Mutating a minibinder against a tail assembly protein

The target is a tail assembly protein, or possibly one domain of it: MEIRTIKIPEISKKSFQVATSNRNVLRMHEYQLAVLKISDTIEDGDTQEQAQGSYSILKEMLGFIRAVLNLNDEDYDKLLDLDNQRTQEIAEKLVGYMYGLTDEQLENASGEVDPKD

The starting binder has 65 residues: MSESSKRRQLAIAKALLERVKERGDGEKVEEAEEIYREFKRKAENDPNFSQKEFLEKAFKLAELA

This is the structural model for those sequences.
């Protein structure tokens, strides 16, 4: 089982260890399926349903991060103070780890590598 | 969606495509390559490209792998 390390200095000075365990892979799949289902509701919904969907997606994302990193209440409160872009970046890195990517693969992925494929 | 988010999503989709290629099933590889091309095209050109579209394509690629 591979272990990844993620640094989130806004939350803690220490690094977080991320196990690519079956449990965390299932958490990723549950998160992704929930987002997909909510996104379908947004497409067919009115303004109120769209606002509810955006709130629900954010809640799912925060819950996923908390579960994978095993955040206590203090660290979770610090996570809540981050902006949406930083929150999405953290979630996307965790998803990438569960698919077997390294930080290098996630950070160095650019369109320039693909044009020669 | 931000440029950095698109890059990470493309990296994930590419890794899934490579998993399908490693299995060697020619029909699945052809389908996966088409999915990835459309993913990349939309990520680069469609201003409405969304997390939903990423997830739908990622699930299809993972299913093929």
């Amino acid at each position: 089982m591979e272990i990844r390390t993620i640094k989130i200095p806004e939350i803690s000075k220490k690094s977080f260890q991320v196990a690519t365990s079956n449990r965390n892979v299932l958490r990723m799949h549950e998160y992704q399926l929930a987002v997909l289902k909510i996104s379908d509701t947004i497409e067919d919904g009115d303004t109120q349903e769209q606002a509810q969907g955006s709130y629900s997606i954010l809640k799912e994302m925060l819950g996923f991060i908390r579960a994978v990193l095993n955040l206590n209440d203090e660290d979770y409160d610090k996570l809540l103070d981050l902006d949406n872009q930083r929150t999405q970046e953290i979630a996307e890195k965790l998803v990438g780890y569960m698919y077997g990517l390294t930080d290098e693969q996630l950070e160095n992925a650019s369109g320039e590598v693909d044009p020669k494929d | 969606m931000s440029e950095s988010s698109k890059r990470r999503q493309l990296a994930i989709a590419k890794a899934l495509l490579e998993r399908v290629k490693e299995r060697g099933d020619g029909e699945k590889v052809e389908e996966a390559e088409e999915i990835y091309r459309e993913f990349k095209r939309k990520a680069e050109n469609d201003p409405n490209f969304s997390q939903k579209e990423f997830l739908e394509k990622a699930f299809k690629l993972a299913e093929l792998a």

The site is mostly helical. Binder helix 1 lies against target Gly96, Tyr99, Leu101 and Leu106, beside the acidic Glu89 and Glu92. Binder helix 3 covers target Gln32, Leu33, Val35 and Leu36 and reaches another acidic pair, Asp40 and Glu43. All structures and outcomes here are computed predictions, with no experiment behind them. Each round mutates the baseline, meaning the best design so far.

Round 1. Binder Arg8, in helix 1, lies against target Glu89 and Leu106 and forms a salt bridge with Glu92. What does R8Y do?

Result: The modelled interface improves, and R8Y enters the baseline. Tyr8 touches target Glu89, Glu92, Lys93 and Leu106 and hydrogen bonds to Glu107. The binder shifts, so that its Ser2 and Ser4 meet target Glu89 while its Ser5 and Arg7 give up contacts. A broad ring with a polar tip seems to suit this mixed surface well enough to outweigh the lost salt bridge.

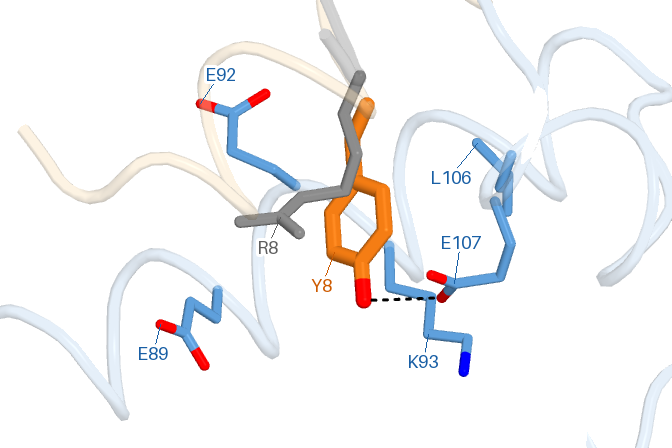
R8Y, with the old side chain in gray, the new one in orange, and target Glu89, Glu92, Lys93, Leu106 and Glu107 in blue. Only one of the repeated predictions is pictured each time, with dashes for its possible hydrogen bonds; the description keeps to bonds found in a majority of the models.

Round 2. Binder Lys21, in helix 1, has no lasting contact with the target. How does K21R fare?

Result: It is predicted to be neutral and is not kept. Arg21 only grazes target Asp117, probably too little for an exchange of positive side chains to matter.

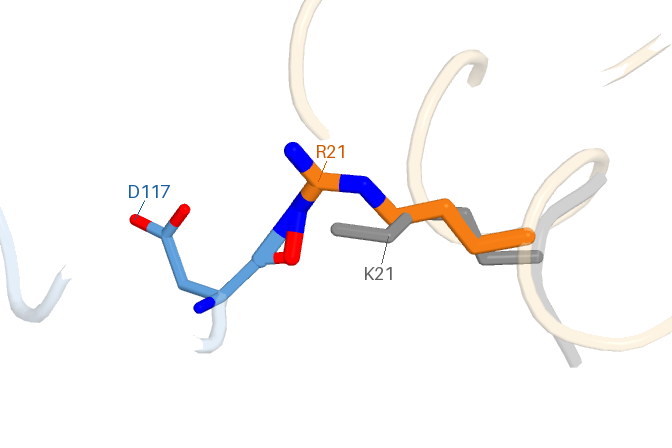
K21R, shown with target Asp117.

Round 3. In helix 1, binder Gln9 rests against target Glu92, and binder Leu10 just brushes target Ala109. What follows from Q9W with L10I?

Result: Predicted affinity is much lower, so the baseline stands. Trp9 touches and hydrogen bonds to target Glu92, while Ile10 makes no stable contact. Binder Ser5 regains a hydrogen bond to target Glu92, but binder Ser2 and Ser4 lose target Glu89. This round alone cannot separate the mutations.

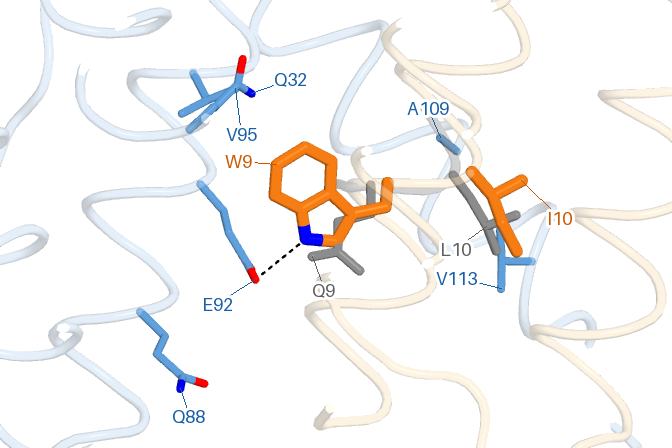
Q9W and L10I, with target residues including Glu92, Val95 and Ala109.

Round 4. What happens when Q9W alone replaces the binder glutamine lying against target Glu92?

Result: The design scores far below the baseline and is dropped. Trp9 hydrogen bonds to target Glu92 and touches Val95, and binder Ser2 and Ser4 again let go of target Glu89. Q9W is thus enough to cause the loss. On this baseline, making room for the large ring may unsettle the start of helix 1.

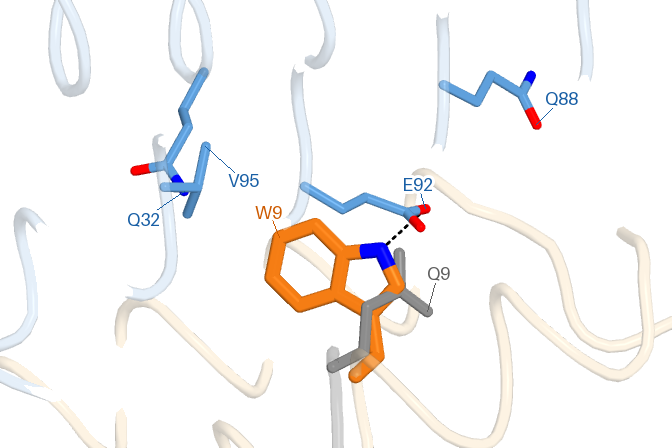
Q9W, shown with target Gln32, Gln88, Glu92 and Val95.

Round 5. In helix 3, binder Leu55 contacts target Gln32, Val35 and Leu36, and binder Phe59 contacts target Gln32, Leu33 and Leu36. What is the effect of L55F with F59W?

Result: The modelled interface deteriorates sharply, and neither is kept. Phe55 touches target Tyr31, Gln32 and Val35, while Trp59 only skims His29 and Tyr99. Neither position now covers target Leu33 or Leu36. The larger rings probably fit this hydrophobic patch poorly, though either could be the main cause.

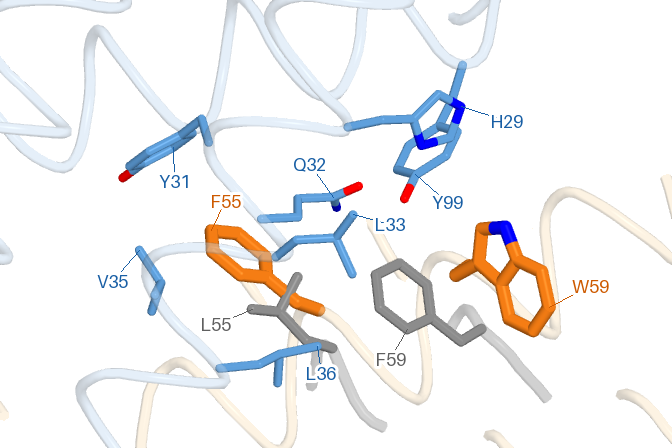
L55F and F59W, with target His29, Tyr31, Gln32, Leu33, Val35, Leu36 and Tyr99.

Round 6. L55V shortens the binder side chain that meets target Gln32, Val35 and Leu36. How does it compare?

Result: It is predicted to be advantageous and joins R8Y in the baseline. Val55 keeps target Gln32 and Leu36 but gives up Val35, and binder Ile12 gains contact with target Leu101. A compact hydrophobic residue here may let helix 1 settle more closely on the target.

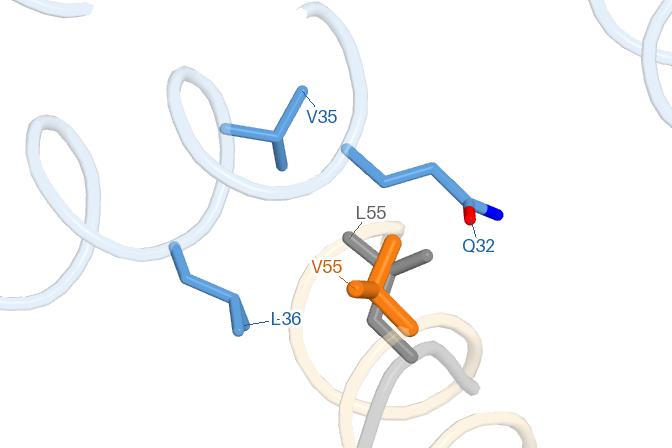
L55V, shown with target Gln32, Val35 and Leu36.

Round 7. Binder Ile12, in helix 1, sits among target Val95, Gly96, Tyr99 and Leu101. What does I12R do?

Result: It is predicted to be severely damaging and is discarded. The binder can no longer be placed reliably on the target, so there are no new contacts to describe. The likely reason is that a long, charged side chain is costly to bury in a largely nonpolar patch with no opposite charge.

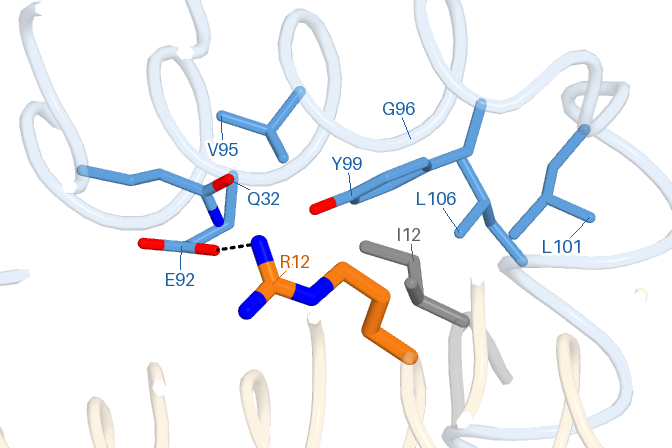
I12R, with target residues including Val95, Gly96, Tyr99 and Leu101.

Round 8. One helical turn along, binder Ala15 touches target Leu101. How does A15K fare?

Result: Predicted affinity is about the same, and Ala15 stays. Lys15 also lies against target Leu101. This position probably sits at the rim of the patch, where lysine can offer its carbon chain and leave its charge in water.

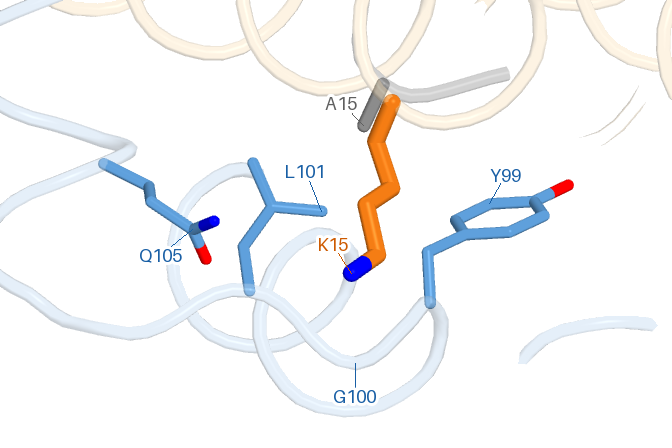
A15K, shown with target Tyr99, Gly100, Leu101 and Gln105.

Round 9. Binder Ala62, late in helix 3, makes no consistent target contact. What comes of A62E?

Result: The design scores level with the baseline, which is retained. Glu62 hydrogen bonds to target His29 and Tyr99 and rests against that tyrosine. These bonds may only repay the cost of taking water away from the glutamate.

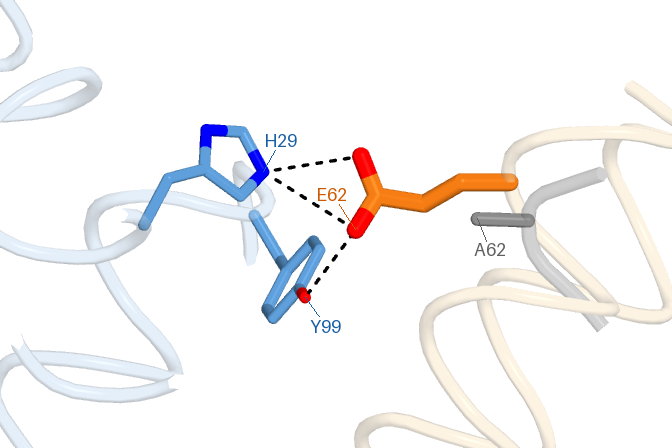
A62E, shown with target His29 and Tyr99.

Round 10. Binder Glu33, in helix 2, has no stable contact with the target. What is the effect of E33L?

Result: The mutation is predicted to be tolerated, without a gain, and is not adopted. Leu33 does not engage the target either, which probably explains why removing the charge matters so little.

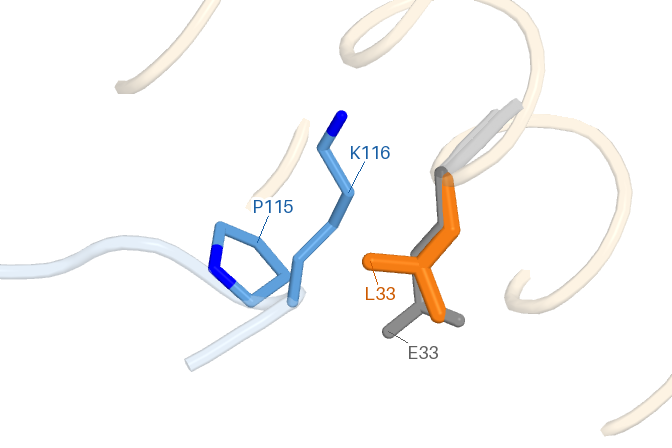
E33L, shown with target Pro115 and Lys116.

Round 11. In helix 1, binder Ser4 touches target Glu89, while binder Lys21 has no regular partner on the target. What do S4T and K21R do together?

Result: Predicted affinity is higher, and both pass into the baseline. Thr4 stays against target Glu89, and Arg21 lightly brushes Asp114, Lys116 and Asp117 in the target's terminal loop. K21R was neutral on an earlier baseline, which hints at a role for threonine's extra methyl group. However, S4T is not tested alone, and the contacts do not clearly explain the gain.

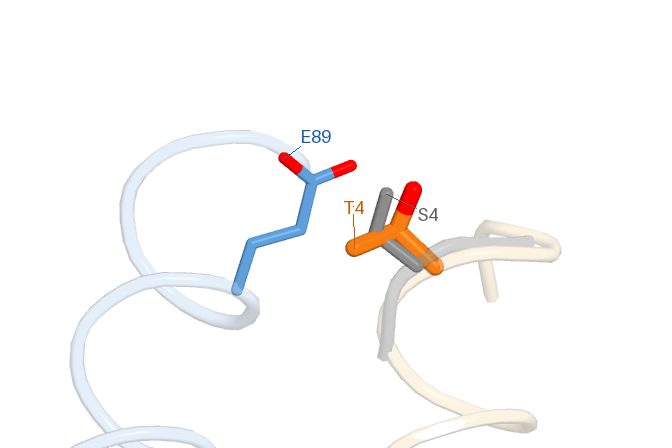
S4T, shown with target Glu89.

Round 12. Binder Met1, in the loop that begins the chain, grazes target Gln88. How does M1Y compare?

Result: It is predicted to be strongly deleterious, so Met1 remains. Tyr1 finds no lasting contact, and binder Gln9 loses the hydrogen bond it makes to target Glu92 in this baseline. These small changes do not readily account for so large a drop.

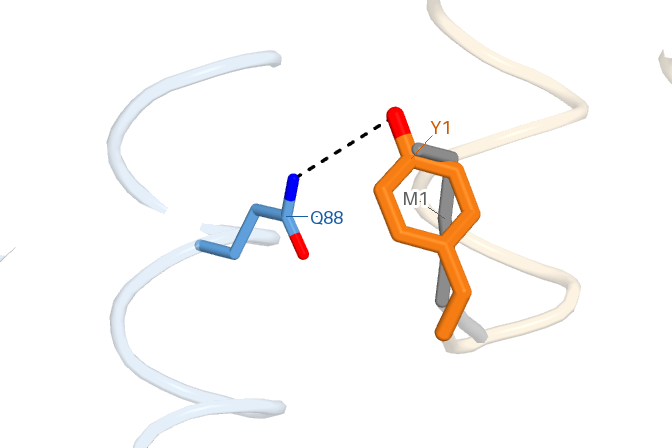
M1Y, shown with target Gln88.

Round 13. Binder Gln9 touches and hydrogen bonds to target Glu92. Binder Gln51, in helix 3, hydrogen bonds to target Tyr31 and Glu92 and lies against Val35. What follows from Q9W with Q51L?

Result: The modelled interface deteriorates, and the pair is dropped. Trp9 preserves the contacts with target Glu92, whereas Leu51 keeps only Val35, since its side chain cannot hydrogen bond. Binder Phe54 also loses target Val95. The missing polar bonds at position 51 are a plausible cause, but this round does not isolate them.

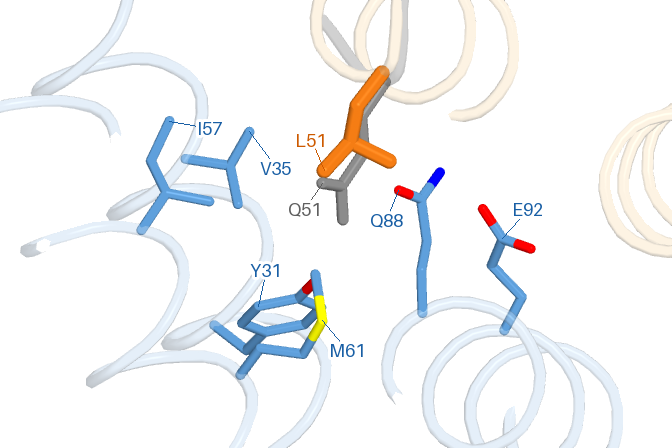
Q51L, with target residues including Tyr31, Val35 and Glu92.

Round 14. With binder Gln9 hydrogen bonded to target Glu92, what does Q9W alone do on the present baseline?

Result: This time it is predicted to be neutral, and Gln9 stays. Trp9 keeps the bond to target Glu92. Binder Phe54 again loses target Val95, but binder Ser2 gains contact with target Glu89 and binder Lys40 with target Gly111.

Unlike in round 4, the start of the binder holds on to target Glu89, perhaps because the mutations adopted since then help it accommodate the ring. The cost of a mutation evidently depends on its background. The comparison also points to Q51L as the likely liability in round 13, at least alongside Trp9.

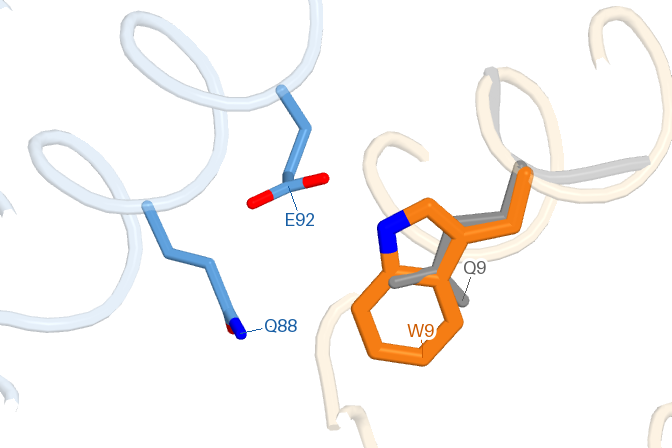
Q9W, shown with target Gln88 and Glu92.

Round 15. Binder Ala62 still lacks a consistent target contact. How does A62E fare on this baseline?

Result: The modelled interface is again neither better nor worse, and Ala62 remains. Glu62 makes the same hydrogen bonds to target His29 and Tyr99 as before. Seeing this on both backgrounds suggests that these polar contacts bring little net benefit.

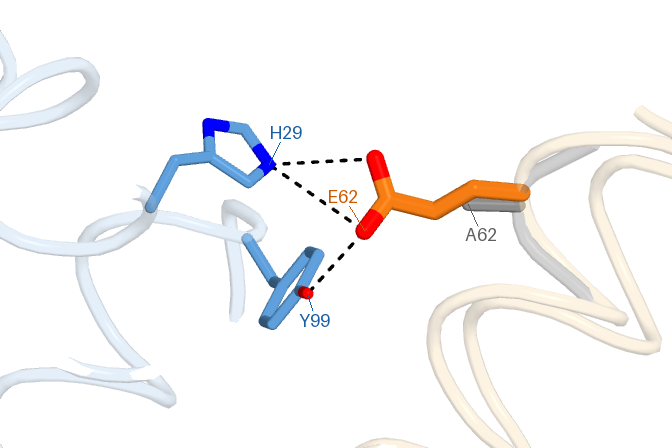
A62E, drawn beside target His29 and Tyr99.

Round 16. Binder Lys52, in helix 3, lies along target Ser39 and Glu43 and forms salt bridges with Asp40 and Glu43. What is the effect of K52R?

Result: Predicted affinity hardly changes, so the baseline keeps lysine. Arg52 retains the salt bridges and the contact with target Ser39. This acidic patch appears to accept either positive side chain.

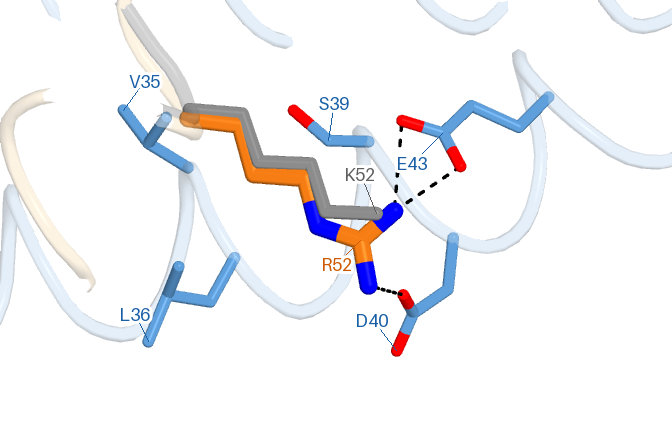
K52R, with target residues including Ser39, Asp40 and Glu43.

Round 17. Neither binder Leu10, in helix 1, nor binder Glu44, in helix 2, has a lasting target contact now. What comes of L10I with E44R?

Result: The pair scores about even with the baseline and is not carried forward. Ile10 stays clear of the target, and Arg44 only skims its Asp114 and Lys116. Both positions are probably too peripheral for these mutations to count.

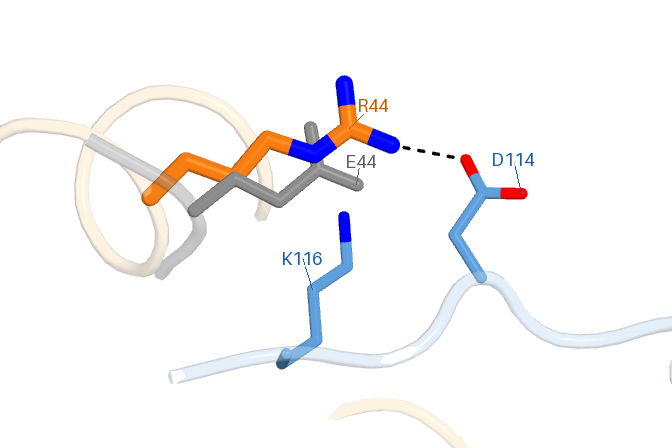
E44R, shown with target Asp114 and Lys116.

Round 18. Binder Arg21 brushes target Asp114, Lys116 and Asp117, and binder Val55 rests on target Gln32 and Leu36. What do R21Y and V55S do together?

Result: Predicted affinity is lower, and the baseline stands. Tyr21 just reaches target Val113, while Ser55 keeps Leu36 but loses Gln32. Nearby, binder Gln51 loses its contact with target Val35 and its hydrogen bond to Glu92. Serine may be too small and polar for this patch, although removing a positive charge near the target's acidic end could also contribute.

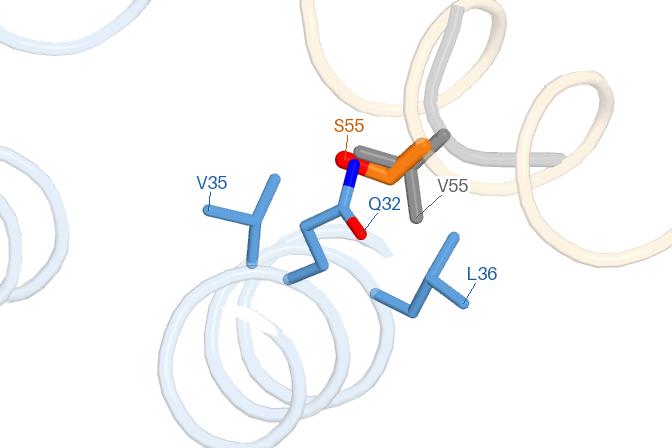
V55S, shown with target Gln32, Val35 and Leu36.

The best design overall carries S4T, R8Y, K21R and L55V. It scores far above the starting binder, and its interface is predicted with confidence.

Its sequence is: MSETSKRYQLAIAKALLERVRERGDGEKVEEAEEIYREFKRKAENDPNFSQKEFVEKAFKLAELA

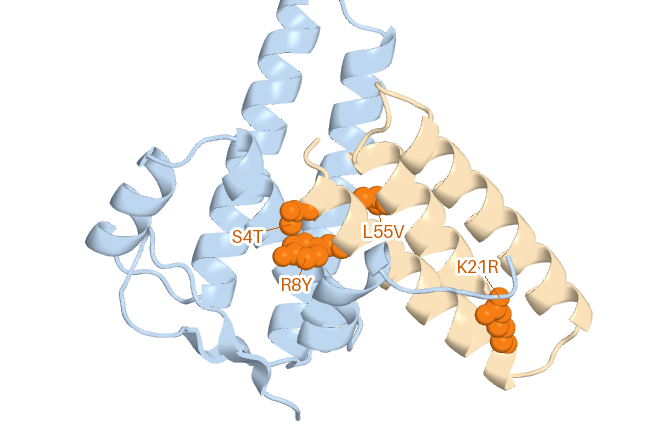
The whole final complex, with the target in pale blue, the binder in pale orange and the side chains that differ from the start as orange spheres.

The predictions favor a binder whose helices 1 and 3 cover the target's hydrophobic patches, with polar contacts around them. On helix 1, they favor tyrosine over arginine at position 8, reaching target Lys93, Leu106 and Glu107, and a hydrophobic isoleucine at position 12 against target Val95, Gly96, Tyr99 and Leu101. Binder Ala15, Leu16 and Arg19 border that patch. Binder Ser2 and Thr4 hold target Glu89, and binder Gln9 bonds to target Glu92. Thr4 and Arg21 are supported only as a pair.

On helix 3, the predictions favor a hydrogen bonding glutamine at position 51 for target Tyr31 and Glu92, and lysine or arginine at 52 for target Asp40 and Glu43. A compact valine at 55 and phenylalanine at 59 cover the surface around target Leu36.

The predictions argue against arginine at binder position 12, tyrosine at 1, and enlarging 55 and 59 together. Leucine at 51 and serine at 55 are suspect, though each appears only alongside another mutation, and tryptophan at 9 is neutral at best. The mutations tried at binder positions 10, 15, 33, 44 and 62 show no predicted gain, even where they add hydrogen bonds.